# Editing a minibinder against a thioesterase domain-containing protein

The starting design is a 66-residue minibinder, built mostly of strands, with no reliably predicted position on its target. The target is a thioesterase domain-containing protein from Mycosphaerellales, or possibly one domain of it. All structures and binding outcomes here are computed predictions, not laboratory measurements.

Target sequence: MIPPGESFLEKYRAVITKPDFEKASPEDRIKSMLAIKAPHDQRLFSQFGEEDVKLISFTKLSDSTCSAVFKFKVEKFYCNLSGNLHGGAQALFYDMLTSFAMQGIGASGFWINGGVSRTLDVTYLRPAPEGTEVLCEVEVMSTGKTLSFHRGIMRRADTGAIISVGKHDKAAVMIKPGYDKPSKL

Starting design: YELVLDPSQRALWLKKDGKVVAYAVLFAETRSHAPRQEGDKLYVAQKDANGKKLAEAVFNLADVNS

Each variant edits the binder and is compared with the current lead it is made from, initially the starting design.

## Y23R

The predicted verdict on Y23R is a loss. An aromatic ring on binder strand 3 becomes a flexible, positive side chain. Neither design docks reliably, so contacts cannot explain the result, and Y23 stays.

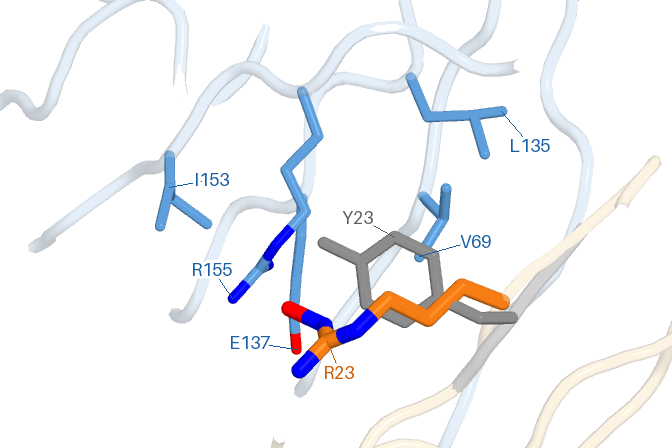
Binder edit Y23R, with the old side chain gray, the new one orange, and target V69, L135, E137, I153 and R155 blue. Dashes in these pictures mark polar contacts in a single prediction; the text counts only contacts that most of the models share.

## A57S

Here A57S is examined, and predicted binding is greatly enhanced. The binder now takes a defined position, with the new serine on strand 6 hydrogen bonding to target T59. Alanine's side chain cannot make this bond, which plausibly helps fix the strand in place. This variant becomes the current lead.

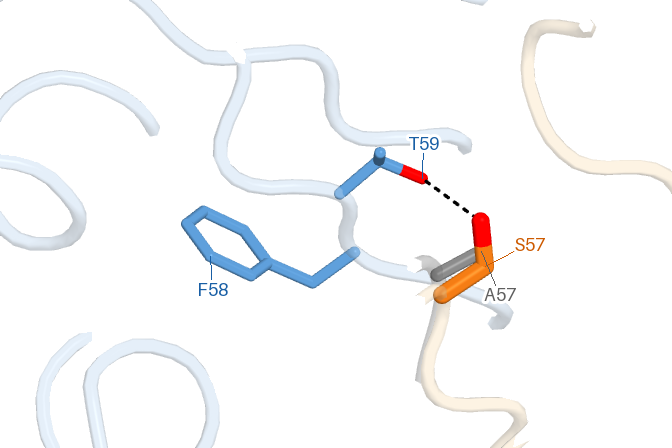
Binder edit A57S with target F58 and T59.

## S57H

The model says S57H sharply weakens the interface. The serine that bonded to target T59 is gone, and the binder's placement becomes uncertain. Histidine can also hydrogen bond, but its ring may be too bulky here. The serine stays.

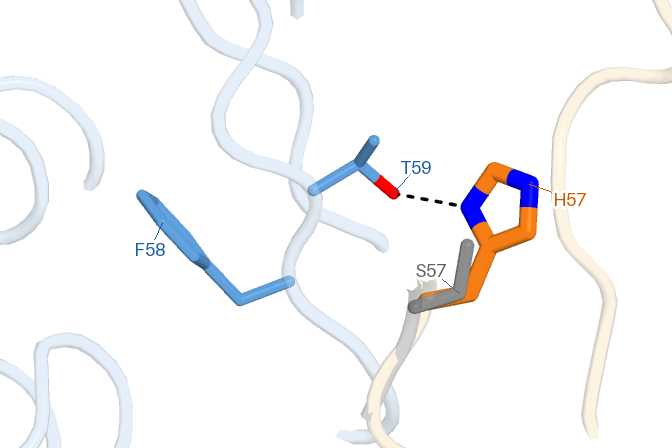
Binder edit S57H with target F58 and T59.

## E56I

The E56I variant is predicted to bind about equally well. Glutamate and isoleucine on strand 6 both only graze target F58, T59 and K60, which may explain the indifference. Binder A22 gains packing against target I56 without evident benefit, and the edit is not kept.

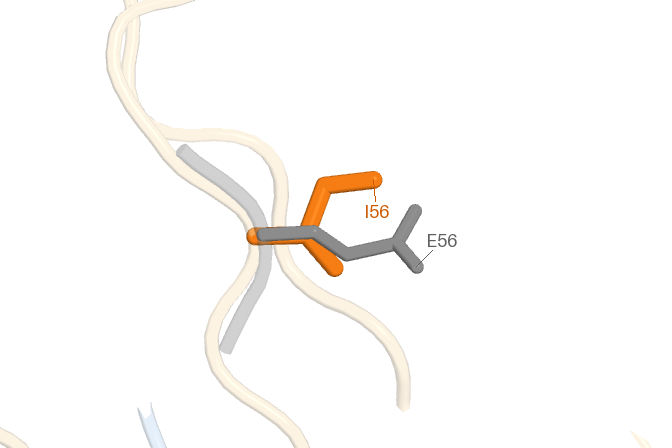
Binder edit E56I, with no target residue near enough to draw.

## K41N

K41N is expected to leave the binder holding much less tightly. The lysine on strand 5 forms salt bridges with target E27 and D28 and a hydrogen bond with target S25. With asparagine there is no dependable docking, probably because a short, neutral side chain cannot engage that acidic patch as well. K41 stays.

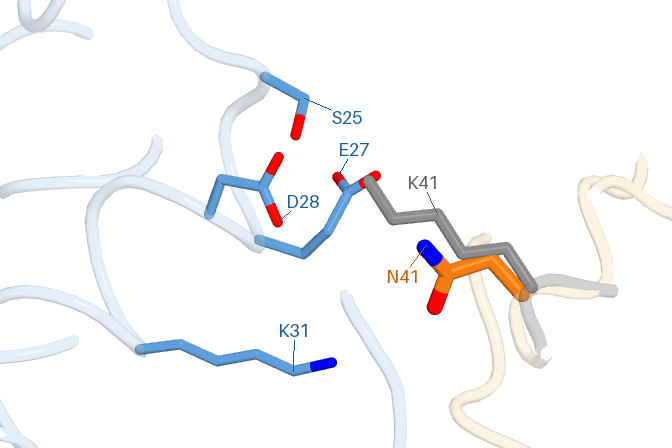
Binder edit K41N with target S25, E27, D28 and K31.

## Y43N

For Y43N, the computed verdict is a large loss. This strand 5 tyrosine only brushes target E27, yet replacing it leaves the binder without a clear position. The contacts do not explain this, though the ring may support the binder's own sheet. Y43 stays.

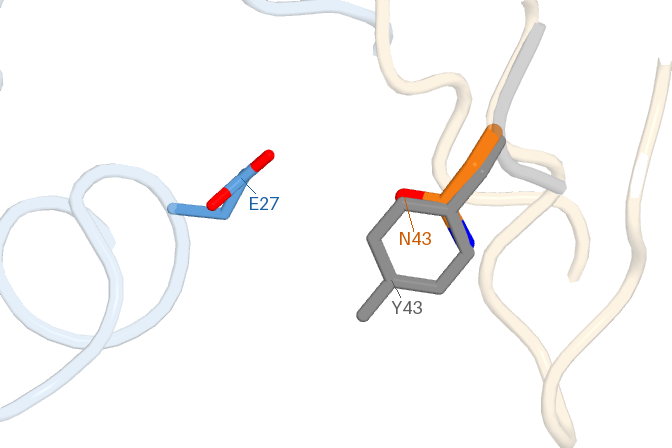
Binder edit Y43N with target E27.

## F27N and F59V

Here F27N and F59V are examined together, and predicted binding is diminished. Binder loop residue 27 goes from packing against target L61 to scarcely reaching it, while residue 59 on strand 6 still rests on target S57.

Elsewhere, binder R10 gains a salt bridge to target E139, binder V25 shifts from target T59 to E137, and binder S57 packs against target T59. Lost aromatic surface may outweigh these gains, but neither edit is isolated. Both are dropped.

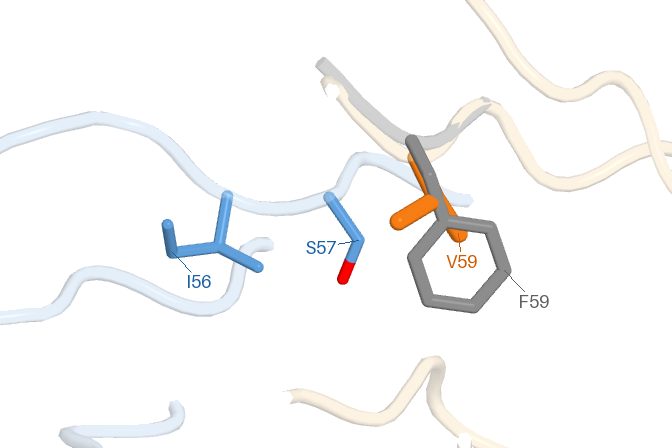
Binder edit F59V with target I56 and S57.

## A24I and D63S

According to the model, A24I with D63S greatly weakens the interface. Binder A24 on strand 3 lightly touches target S57, T59 and V69. Binder D63, in the helix, forms a salt bridge with target K31 and packs against target K54. The variant has no settled placement, which could reflect crowding by isoleucine, the lost charge, or both. Neither edit is kept.

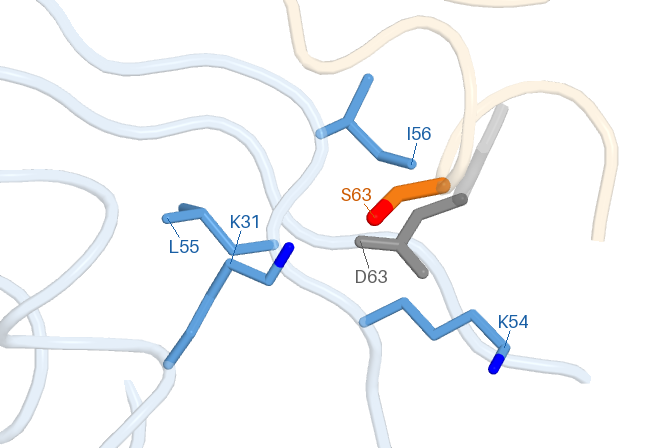
Binder edit D63S with target K31, K54, L55 and I56.

## F27S and D63A

The F27S and D63A variant is predicted to bind better. Binder residue 27 gives up its packing against target L61, and residue 63 trades its contacts with target K31 and K54 for a backbone hydrogen bond to target K71.

Binder V58 gains packing against target F58, binder V25 moves from target T59 to E137, and binder K41 loses its bond to target S25. The pattern suggests a favorable reseating, though neither edit can be credited alone. This variant becomes the current lead.

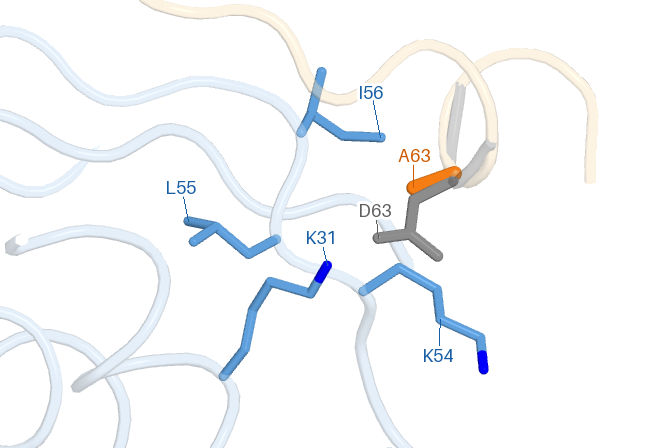
Binder edit D63A with target K31, K54, L55 and I56.

## Y23E, K41M and E56L

Together, Y23E, K41M and E56L are expected to leave binding far looser. In the current lead, binder Y23 lies against target V69, L135, E137 and R155, hydrogen bonds to E137, and makes a backbone hydrogen bond to target S57.

Glutamate would put a negative charge beside target E137, while methionine cannot keep the salt bridges of binder K41. Either could explain why the variant docks unreliably. Binder position 56, which makes little contact and tolerated isoleucine, seems a less likely cause. All three edits are dropped.

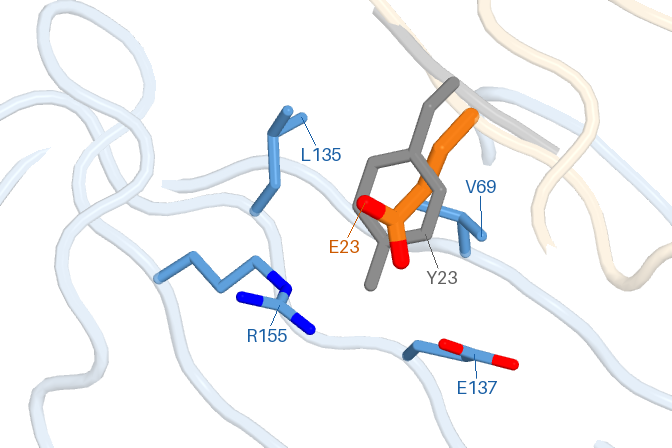
Binder edit Y23E with target V69, L135, E137 and R155.

## Y23F and S57A

The predicted verdict on Y23F with S57A is a large loss. Each edit removes a hydroxyl. Phenylalanine keeps the ring packing and backbone bond but loses the hydrogen bond to target E137, and alanine loses the one to target T59.

Binder V25 also slips back from target E137 to T59, and binder V58 stops packing against target F58. The hydroxyls plausibly hold the strands in alignment, though their shares are not separated here. Both stay.

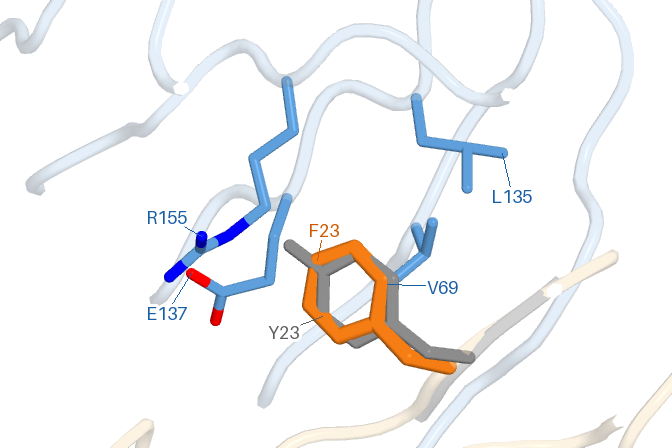
Binder edit Y23F with target V69, L135, E137 and R155.

## R10Q

Here R10Q is examined, and modelled binding is diminished. The arginine on strand 2 forms a salt bridge with target E139, whereas glutamine makes no lasting contact. The bridge appears to be worth any repulsion from nearby target R151. R10 stays.

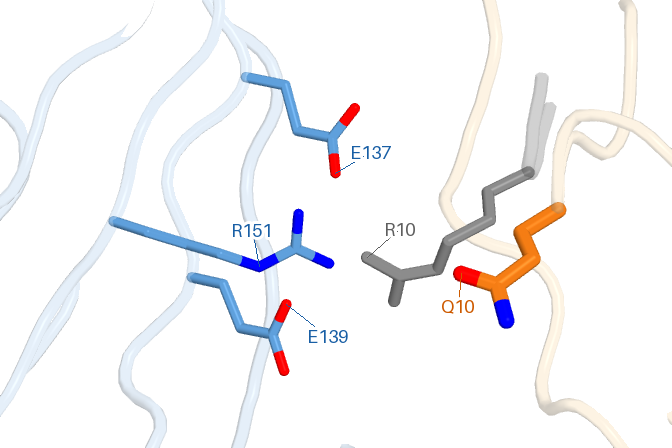
Binder edit R10Q with target E137, E139 and R151.

## V25S and F59W

The model says V25S with F59W weakens the interface. On strand 3, binder residue 25 exchanges packing against target S67 and E137 for a hydrogen bond to E137. Tryptophan rests on target S57, as phenylalanine did.

Binder W13 gains contacts with target R155 and G160, and binder V20 a backbone bond with target D158, but binder Y23 loses its hold on target S57 and V69. This suggests a less favorable seating, which either edit could cause. Neither is kept.

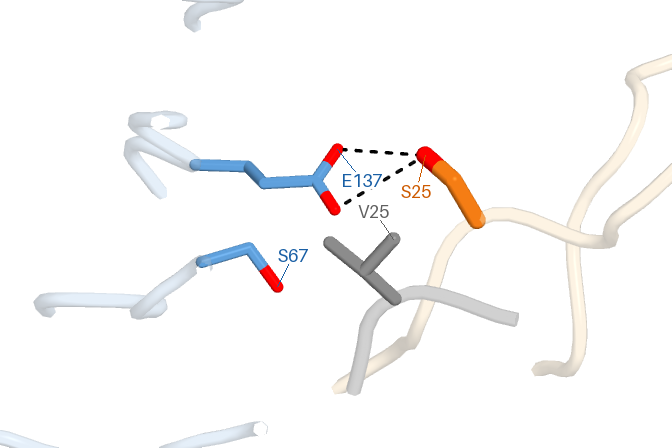
Binder edit V25S with target S67 and E137.

## Q9E, Y23V and A24G

The Q9E, Y23V and A24G variant is predicted to bind far worse. Binder Q9, in a loop, had hydrogen bonded to target R155, while binder Y23 made broad contact and A24 slight contact. Now no convincing placement emerges. Losing the tyrosine is a plausible cause, and glycine may loosen strand 3, but the effects cannot be separated. The current lead stands.

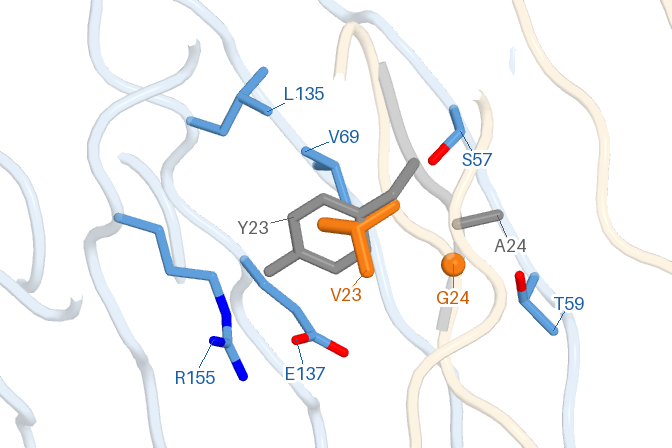
Binder edits Y23V and A24G with target S57, T59, V69, L135, E137 and R155.

## S57A and V58I

S57A with V58I is expected to leave the binder holding less tightly. Alanine again forfeits the hydrogen bond to target T59. Next door, isoleucine keeps valine's contact with target E27 and its backbone bond to target F58, but no longer packs against F58. The earlier gain from A57S suggests that the missing hydroxyl contributes. Both edits are dropped.

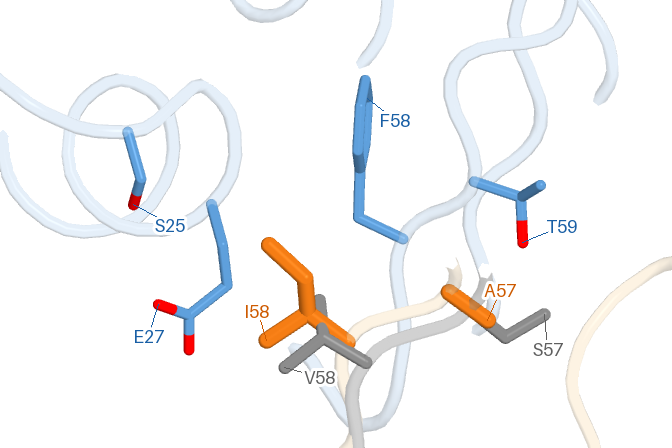
Binder edits V58I and S57A with target S25, E27, F58 and T59.

## V4E, A22G and H33Y

For V4E, A22G and H33Y, the computed verdict is a gain. Binder positions 4 and 33, on strands 1 and 4, make no persistent target contact before or after. Position 22 on strand 3 only skims target I56 and L135 either way. The contacts do not explain the improvement, and all three edits are carried forward.

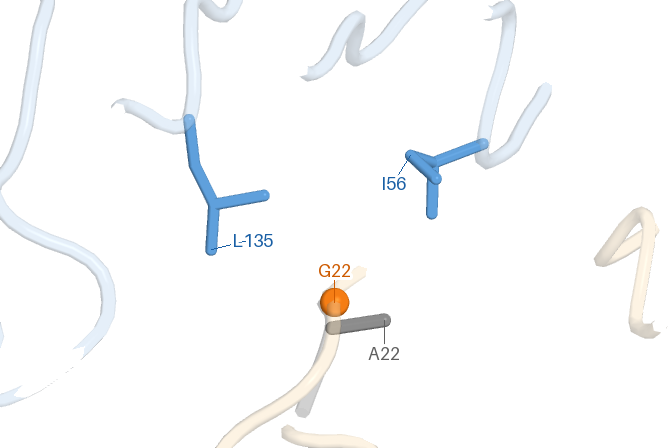
Binder edit A22G with target I56 and L135.

## V4E, A22G, F27S, H33Y, A57S and D63A combined

The best design overall carries these six edits. It has a confidently modelled interface and is predicted to bind far better than the starting design.

Final design: YELELDPSQRALWLKKDGKVVGYAVLSAETRSYAPRQEGDKLYVAQKDANGKKLAESVFNLAAVNS

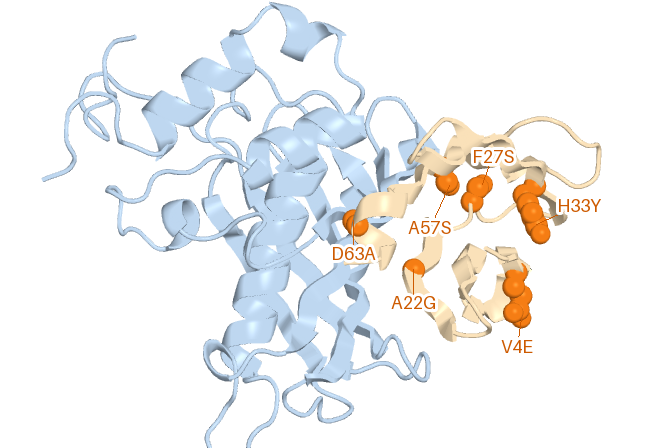
The whole final complex, with the target pale blue, the binder pale orange, and side chains that differ from the start as orange spheres.

## What this target wants from a binder

The predictions favor a binder strand paired with the target strand spanning L55 to T59. Binder V58 and N60 make backbone bonds to target F58 and I56, respectively, and binder F59 rests on target S57. Binder V64 packs against target I56 and makes a backbone bond to target K71. The clearest preference is a small hydroxyl side chain at binder position 57, where serine beats both alanine and histidine.

Across the target's sheet, the predictions favor tyrosine at binder position 23, offering a ring for packing and a hydroxyl for target E137, with compact, nonpolar V25 nearby. They also favor positive side chains at binder positions 41, facing target E27 and D28, and 10, facing target E139.

The changes to avoid, by these predictions, are neutralizing those charges, replacing binder Y23 or S57, and swapping binder Y43 for a small polar residue despite its light contact.